# Side-chain swaps in a nanobody against an actinomycete acetyltransferase

The target, an acetyltransferase from Actinomycetes: MDVAVSDAPERKRYEARTGDEVAGFAEYMLTDEMIVFTHTEVDPAYEGKGVGGALVRGALDHVRGSGRSVLPLCPFVKGWIQRHPDYADMVYKGRPSRVSD

The starting nanobody, numbered sequentially along its chain: QVQLVESGGGLVQAGGSLRLSCAASGRILSDSLFGWFRQAPGKEREFVAVVRWSSSSADYAHSVKGRFTISRDNAKNTVYLQMNSLKPEDTAVYYCAVIQPVDLFNAEIYWGQGTQVTVSS

Modelled complex:
């Protein structure tokens, strides 16, 4: 299923839209250097149609151009990034975990 | 360099309230996040609430919105979690955390030892 993903800063979220409907969204909070994803939701009517994956991919592609790094507190975004290691370079790495450069 | 001590956990009946505190020792950088996470038995640690240290901007997990409020007292290096209308599913060990960006892709994450919250029906 094709959706259009765009930033909706007035609602502090990325939205996946099909036509005029919001099929899903990923809520965030901004700091100076971070975008912190806190909640992701896909409308039950659109579950199982790839909306969540398209939403996260489109959001992260847009963030890559923004100069902020990602902190995925939301389990959906975190899990998606774990399954798509090409996006791992966008994510803050914590300590004392095994994170290093 | 940051040590965190949680307090305020305990046993409470469903519908009750608790207030958790997290006192930090050490310097908290202004662009840091202070947060609460929780882990129930057999489940992964999950995000509960976060607040920007430099402002009052906060956000919450969907399951606690409207019931929990995070706040900060910068003078005391302390963050609070006011938990109202508690439900048995809120039963967990609650951890506070400070997330301090070091550079664009690296952060220091400090965890407290946890405080048990048990909500009986």
């Amino acid at each position: 299923m094709d959706v259009a993903v765009s930033d909706a800063p007035e609602r502090k979220r990325y939205e996946a839209r099909t036509g005029d409907e919001v099929a899903g969204f990923a809520e965030y909070m901004l700091t100076d250097e971070m975008i912190v994803f806190t909640h992701t939701e896909v409308d039950p009517a659109y579950e199982g149609k790839g909306v969540g994956g398209a939403l996260v991919r489109g959001a992260l592609d847009h963030v890559r151009g923004s100069g902020r790094s990602v902190l995925p507190l939301c389990p959906f975004v975190k899990g998606w990034i774990q399954r798509h290691p090409d996006y791992a370079d966008m994510v803050y790495k914590g300590r004392p975990s095994r994170v290093s450069d | 360099q940051v040590q965190l001590v949680e307090s305020g956990g305990g046993l409470v009946q469903a519908g009750g309230s608790l207030r958790l505190s997290c006192a930090a020792s050490g310097r908290i950088l202004s662009d840091s996040l202070f947060g609460w996470f929780r882990q129930a038995p057999g489940k992964e640690r999950e995000f509960v609430a976060v607040v920007r240290w430099s402002s009052s901007s906060a956000d919450y997990a969907h399951s606690v919105k409207g019931r929990f409020t995070i706040s900060r007292d910068n003078a005391k290096n302390t963050v609070y979690l006011q938990m109202n209308s508690l439900k048995p599913e809120d039963t967990a060990v609650y951890y506070c955390a400070v997330i301090q960006p070091v550079d664009l892709f690296n952060a220091e994450i400090y965890w407290g030892q946890g405080t048990q919250v048990t909500v009986s029906s």

All structures and binding effects described here were predicted by computation, not measured.

## Design 1: A107L

A107L made predicted binding weaker. In the binder's CDR3, Ala107 had packed against target Tyr92 and formed a backbone hydrogen bond with target Lys93. The leucine variant could not be placed reliably, perhaps because such close backbone pairing left little room for a larger side chain. The starting nanobody remained the parent sequence.

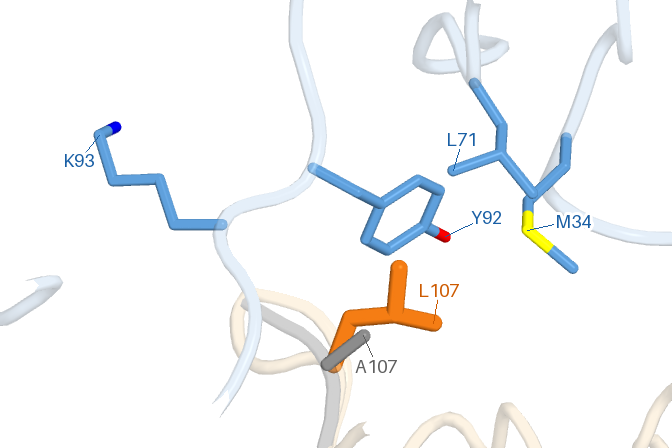
A107L overlaid on the parent pose near target Tyr92 and Lys93, with the old side chain gray, the new one orange and target residues blue. Only one of the repeated predictions is pictured each time, with dashes for its possible hydrogen bonds; the text counts only contacts that most of the models share.

## Design 2: R52L/L104Q

In predicted binding, the R52L/L104Q variant was improved. In CDR2, Leu52 gave up the arginine's hydrogen bond to the backbone of target Leu30 but still packed against target Met29 and Thr31, a largely nonpolar surface that plausibly suited leucine. In CDR3, Gln104 preserved a backbone hydrogen bond to target Ser69. Neither swap could be credited separately, and both entered the parent sequence.

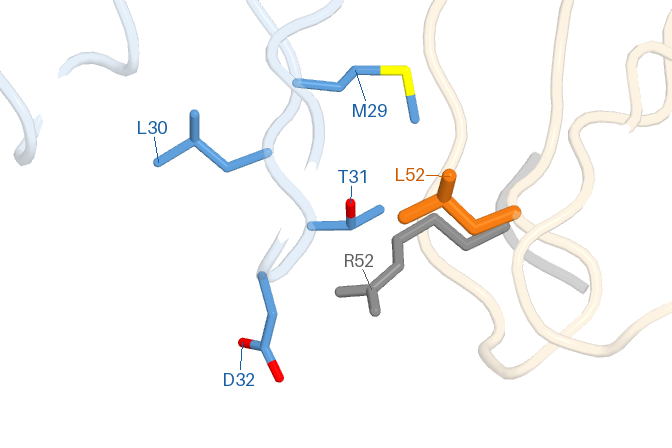
R52L beside target Met29, Leu30, Thr31 and Asp32.

## Design 3: L52K/P101L

With the parent sequence as the baseline, L52K/P101L sharply lowered predicted affinity. Leu52 had rested on target Met29 and Thr31, and CDR3 Pro101 on target Met34 and Tyr92. No dependable pose emerged for the variant. Lysine's charge or the loss of proline's rigidity could have been responsible, and both swaps were discarded.

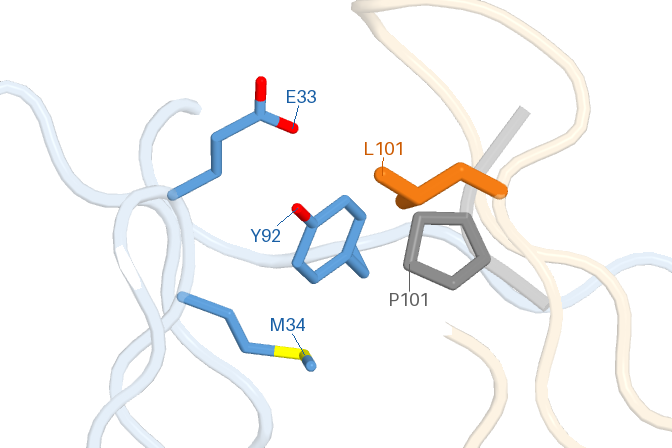
P101L overlaid on the parent pose near target Glu33, Met34 and Tyr92.

## Design 4: L33I/F105T/N106T

L33I/F105T/N106T made computed binding much weaker. CDR1 Leu33 had packed against target Met34 and Val36. In CDR3, Phe105 had contacted target Asp89 and Met90 and paired its backbone with target Lys93, while Asn106 was peripheral. All the replacements branch near the backbone, which may have strained the loops, but the variant's pose was too uncertain to tell. The parent sequence stood.

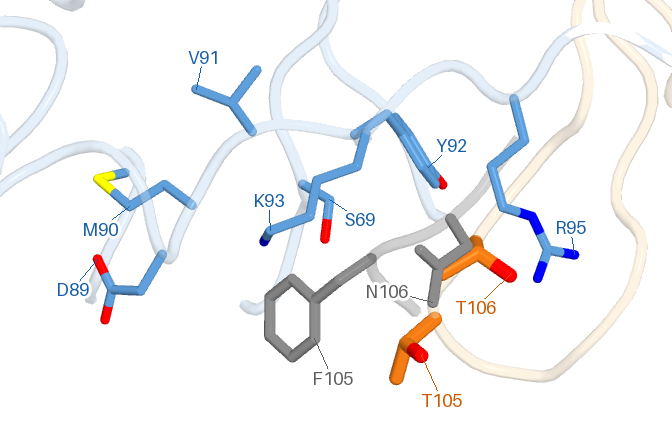
F105T/N106T overlaid on the parent pose near target Asp89, Met90, Tyr92 and Lys93.

## Design 5: D59S/F105Y/N106Q

As far as predicted binding went, the D59S/F105Y/N106Q variant was essentially unchanged. Its pose, however, was different. CDR2 Asp59 had hydrogen-bonded to target Thr38, whereas Ser59 only grazed target Leu73. Binder Tyr105 moved to target Pro9 and Glu10, and Gln106 made only glancing contacts. The tie therefore said little about how these swaps suited the original site, and none was kept.

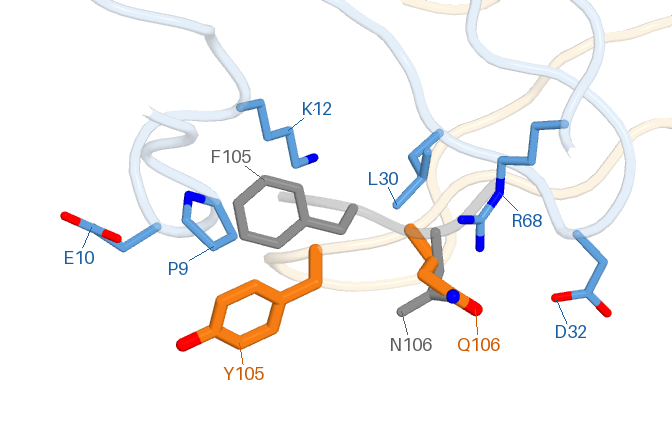
F105Y/N106Q near target Pro9, Glu10 and Lys12, with the parent overlaid on the new pose.

## Design 6: A58T

Relative to the parent sequence, A58T raised predicted affinity. This CDR2 position only brushed target Met29, before and after. Elsewhere, binder Glu108 regained the starting nanobody's salt bridge with target Arg95, and binder Phe105 lost its packing on target Asp89. Local contacts did not explain the gain, though threonine may have steadied the binder's own strand. A58T joined the parent sequence.

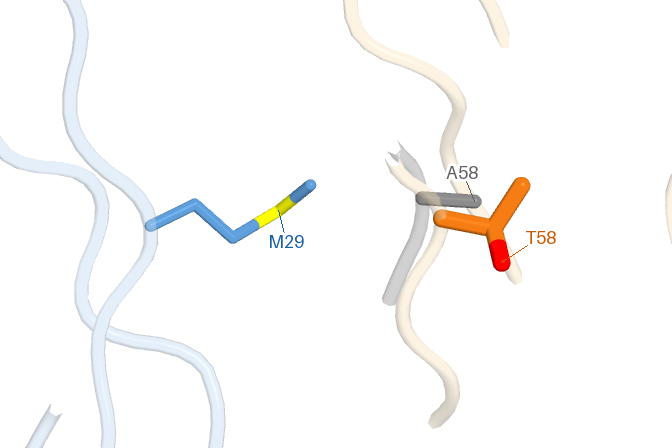
A58T beside target Met29.

## Design 7: L33Y/L52S/P101T

L33Y/L52S/P101T made modelled binding far weaker. The original residues had all supplied nonpolar packing: Leu33 on target Val36, Leu52 on target Met29 and Thr31, and Pro101 on target Met34 and Tyr92. The variant found no reliable placement. A bulky ring and small polar side chains probably matched these surfaces poorly, and the set was dropped.

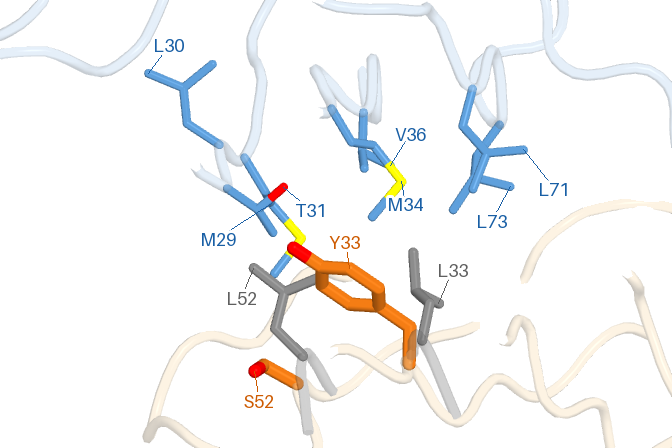
L33Y/L52S overlaid on the parent pose near target Met29, Thr31, Met34 and Val36.

## Design 8: L52R/T58A/Q104P

Binding-wise, the L52R/T58A/Q104P variant was predicted to be about level with the parent sequence. Although positions 52 and 58 reverted to their starting residues, the binder docked differently, with Arg52 hydrogen-bonding to the backbone of target Thr38. Pro104, which has no backbone NH, lost the bond to target Ser69 and lay loosely by target Lys12. The altered pose obscured the individual effects, and the swaps were not adopted.

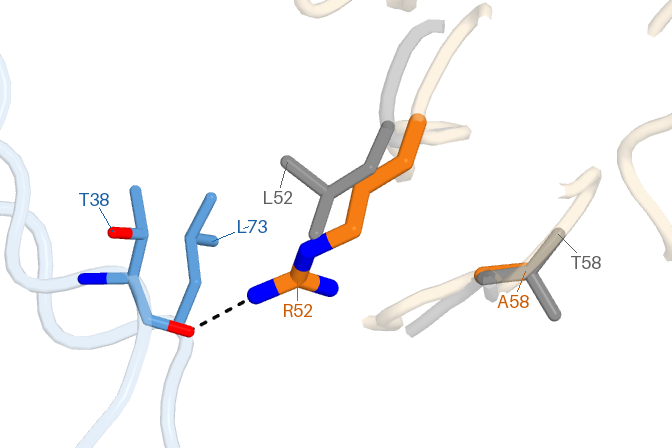
L52R/T58A with target Thr38 and Leu73, the parent overlaid on the new pose.

## Design 9: I99Y/P101S/F105D

Against the parent sequence, I99Y/P101S/F105D greatly lowered computed affinity. In CDR3, Tyr99 extended isoleucine's contact with target Leu71 to target Met34 and Tyr92, but Ser101 left those latter residues for target Glu33. Asp105 lost the backbone pairing with target Lys93. As the pose shifted, the links to target Ser69 and Arg95 also broke. The extra aromatic packing apparently could not compensate, and the parent sequence was retained.

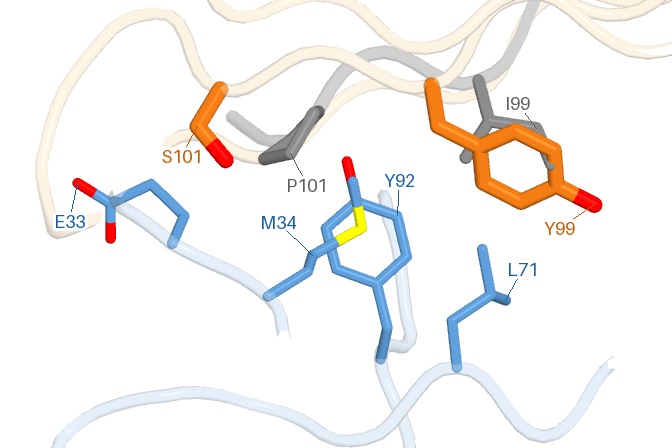
I99Y/P101S among target Glu33, Met34, Leu71 and Tyr92.

## Design 10: S57F/D59T/E108Y

S57F/D59T/E108Y made predicted binding much weaker. CDR2 Phe57, like the serine before it, scarcely reached target Met29. Thr59 still packed against target Met29 and Thr38 but lacked aspartate's hydrogen bond, and CDR3 Tyr108 could not replace the salt bridge to target Arg95. The pose shifted, and binder Leu52 left target Met29. Polar contacts had been given up for little new packing, and nothing was carried forward.

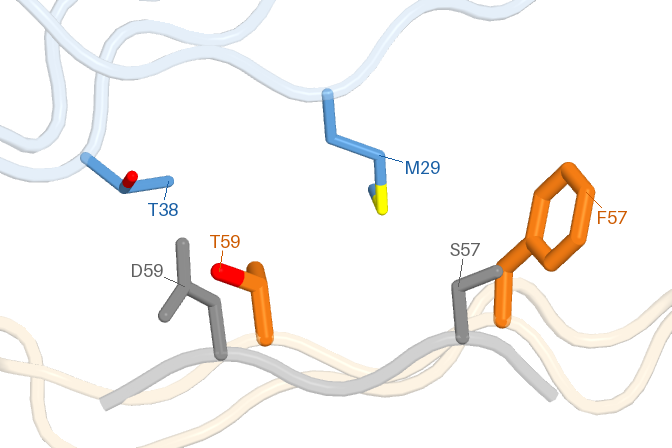
S57F/D59T near target Met29 and Thr38.

## Design 11: D59M

In modelled binding, the D59M variant was severely impaired. Methionine removed a like-charge encounter with target Glu27 and added packing on target Tyr28, yet forfeited the hydrogen bond to target Thr38. Binder Val50 also lost contact with target Leu73, and binder Leu52 with target Met29. In this pose, a short hydrogen-bond acceptor seemed worth more than relief from repulsion, and Asp59 stayed.

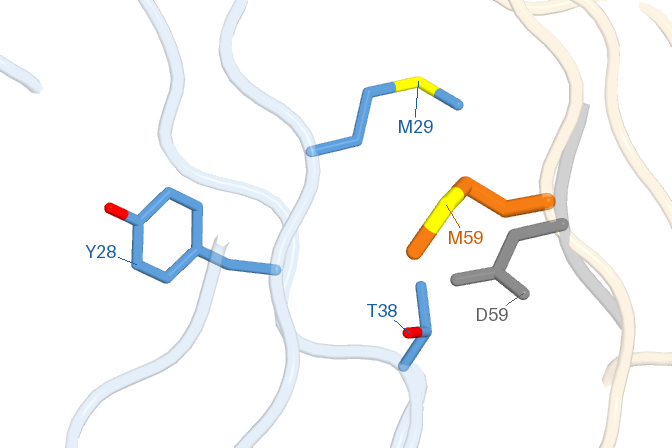
D59M beside target Tyr28, Met29 and Thr38.

## Design 12: F34M/I109Y

Compared with the parent sequence, F34M/I109Y lowered predicted affinity. Binder position 34, in CDR1, made no lasting target contact with either side chain. CDR3 Ile109 had packed against target Gly94 and paired its backbone with target Ser97, whereas Tyr109 lay against target Leu73 in a shifted pose. Binder Pro101 lost target Met34, and the salt bridge from binder Glu108 disappeared. This rearrangement may have caused the decline, and the parent sequence was unchanged.

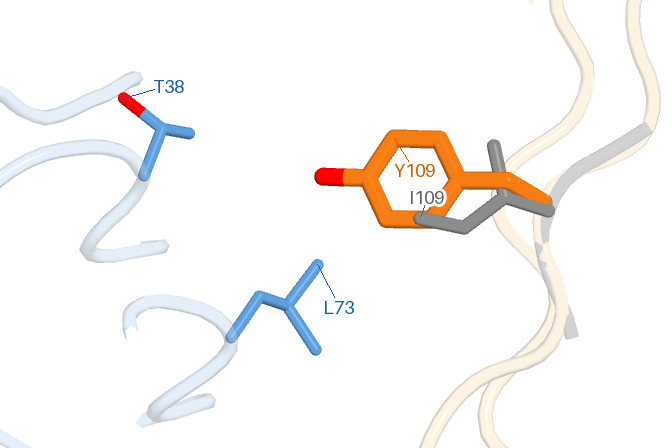
I109Y near target Thr38 and Leu73, with the parent overlaid on the new pose.

## Design 13: D103Y/A107R

D103Y/A107R made computed binding far weaker. In CDR3, Tyr103 lost aspartate's slight contact with target Tyr92. Arg107 formed a salt bridge with target Glu33 and still touched Tyr92, but its backbone no longer paired with target Lys93. The pose shifted, separating binder Val50, Pro101 and Gln104 from their partners on target Leu73, Tyr92 and Ser69. As with A107L, bulk at position 107 was a plausible cause, and both swaps were set aside.

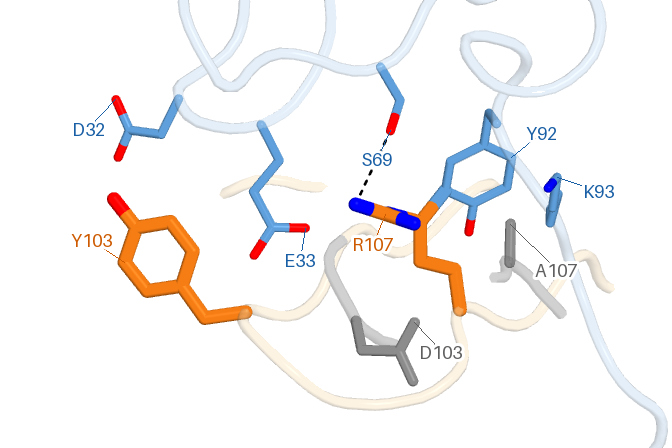
D103Y/A107R near target Glu33, Ser69, Tyr92 and Lys93.

## Design 14: N106K

The N106K variant was strongly impaired in predicted binding. Asn106 had only skirted target Tyr92 and Lys93, whereas Lys106 formed a salt bridge with target Asp32 in a different pose. A positive charge may have been unwelcome near the target's Lys93 and Arg95. The new ion pair apparently did not make up for the original interface, and Asn106 was kept.

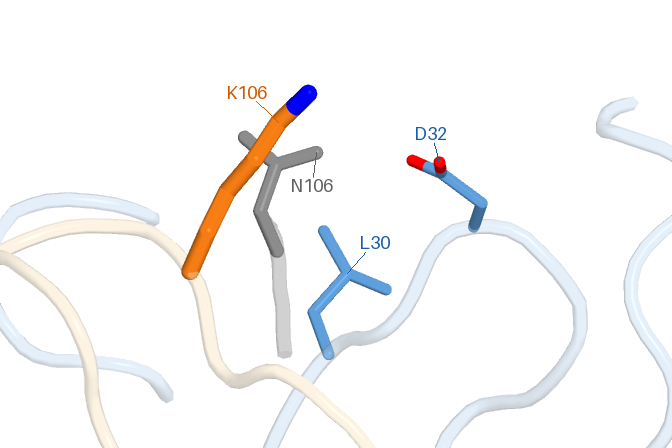
N106K near target Leu30 and Asp32, with the parent overlaid on the new pose.

## Design 15: F105T

Taking the parent sequence as the baseline, F105T greatly lowered modelled affinity. The backbone bond from Phe105 to target Lys93 vanished, and Thr105 lay loosely near target Pro9, Lys12 and Leu30 in a shifted pose. The salt bridge to target Arg95 was lost too. A large side chain may have helped hold CDR3 in register, and this swap alone might account for the loss in design 4. Phe105 remained.

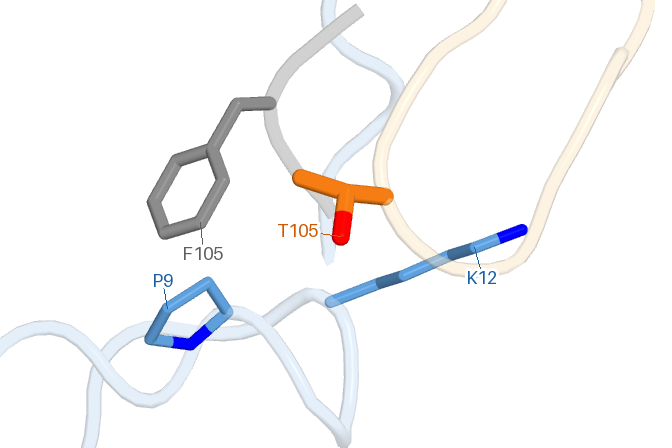
F105T near target Pro9 and Lys12, with the parent overlaid on the new pose.

## Design 16: F34M/E108A/I109Y

F34M/E108A/I109Y made predicted binding stronger. Binder Met34 again had no steady target contact, and Ala108 gave up the salt bridge to target Arg95. Tyr109 packed against target Gly94, though without isoleucine's backbone bond to target Ser97.

Only E108A distinguished this variant from design 12, so in that background it turned a loss into a gain. The contacts did not show why, although a smaller neighbor may have let the tyrosine settle on the glycine. All three swaps entered the parent sequence.

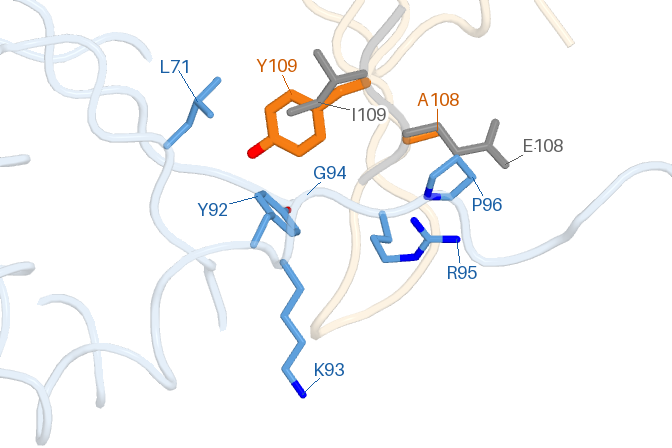
E108A/I109Y near target Lys93, Gly94, Arg95 and Pro96.

## Design 17: D59Q/P101I/F105L

In computed binding, the D59Q/P101I/F105L variant was impaired. Gln59 kept its packing on target Met29 and Thr38 but lost the hydrogen bond. Ile101 contacted target Met34 as well as Tyr92, and Leu105 preserved the backbone pairing with target Lys93. The missing bond to Thr38 was a likely cost, though it was not isolated here. The swaps were not kept.

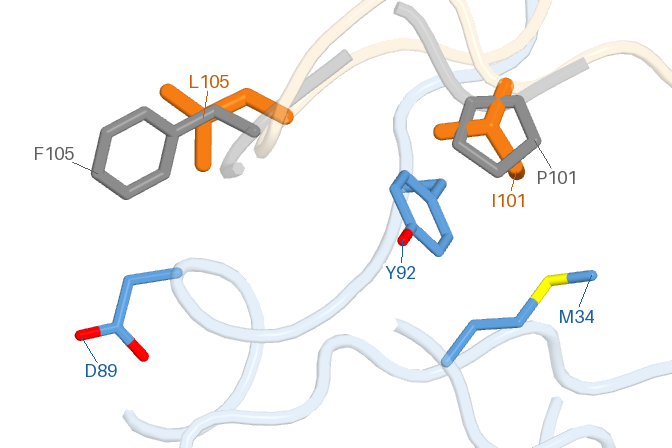
P101I/F105L near target Met34, Asp89 and Tyr92.

## Design 18: I99K

Set against the parent sequence, I99K sharply lowered predicted affinity. Ile99 had packed against target Leu71, and the lysine variant could not be positioned with any certainty. Burying a charge against this nonpolar residue was probably costly, and Ile99 was retained.

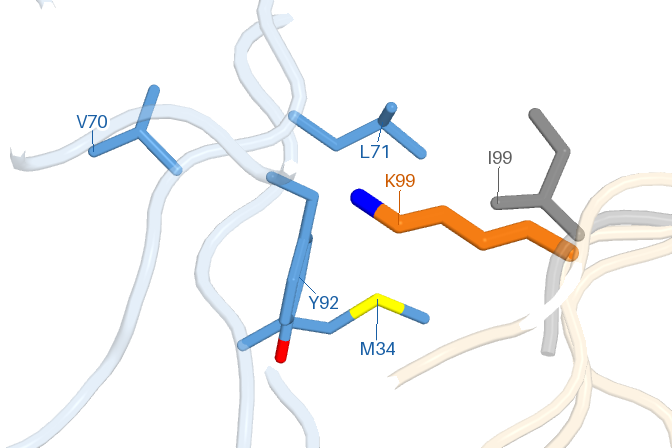
I99K overlaid on the parent pose near target Met34, Val70, Leu71 and Tyr92.

## The resulting nanobody

Design 16, carrying F34M/R52L/A58T/L104Q/E108A/I109Y, was the best overall. Its interface was modelled with confidence, and its predicted binding was far stronger than that of the starting nanobody.

Its sequence: QVQLVESGGGLVQAGGSLRLSCAASGRILSDSLMGWFRQAPGKEREFVAVVLWSSSSTDYAHSVKGRFTISRDNAKNTVYLQMNSLKPEDTAVYYCAVIQPVDQFNAAYYWGQGTQVTVSS

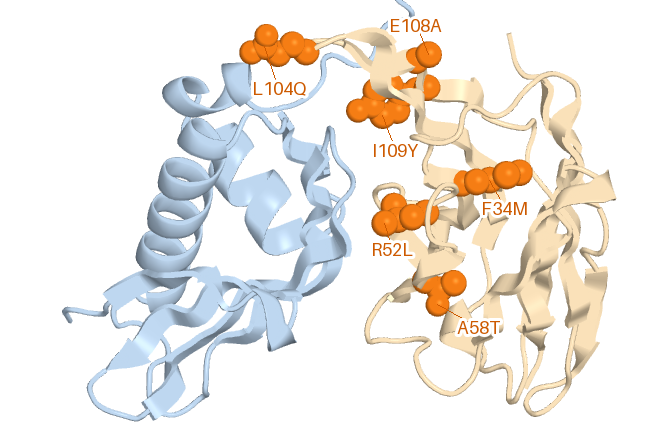
The final complex, with the target pale blue, the binder pale orange and side chains that differ from the start as orange spheres.

## What the target asks of a binder

The predictions favored nonpolar coverage of the target's strands and adjoining loops. Binder Leu33 covered target Met34 and Val36, Leu52 covered Met29 and Thr31, and Ile99 met Leu71. Binder Phe37, Phe47 and Val50, never varied, gathered around target Leu73. Within this surface, aspartate was favored at binder position 59, where no replacement tried kept the hydrogen bond to target Thr38.

They also favored a CDR3 whose backbone bonded to target Ser69 through position 104 and to target Lys93 through positions 105 and 107. That arrangement went with a large hydrophobic residue at 105, a small alanine at 107 and proline at 101 against target Tyr92, although the proline was never swapped alone. Tyr109 on target Gly94 was favored together with Ala108, a setting in which the salt bridge to target Arg95 was dispensable.

The changes to avoid, by these predictions, were lysine at 99 or 106, bulk at 107, threonine at 105 and methionine at 59. New salt bridges or extra packing brought no predicted gain when the binder had to leave its established pose to make them.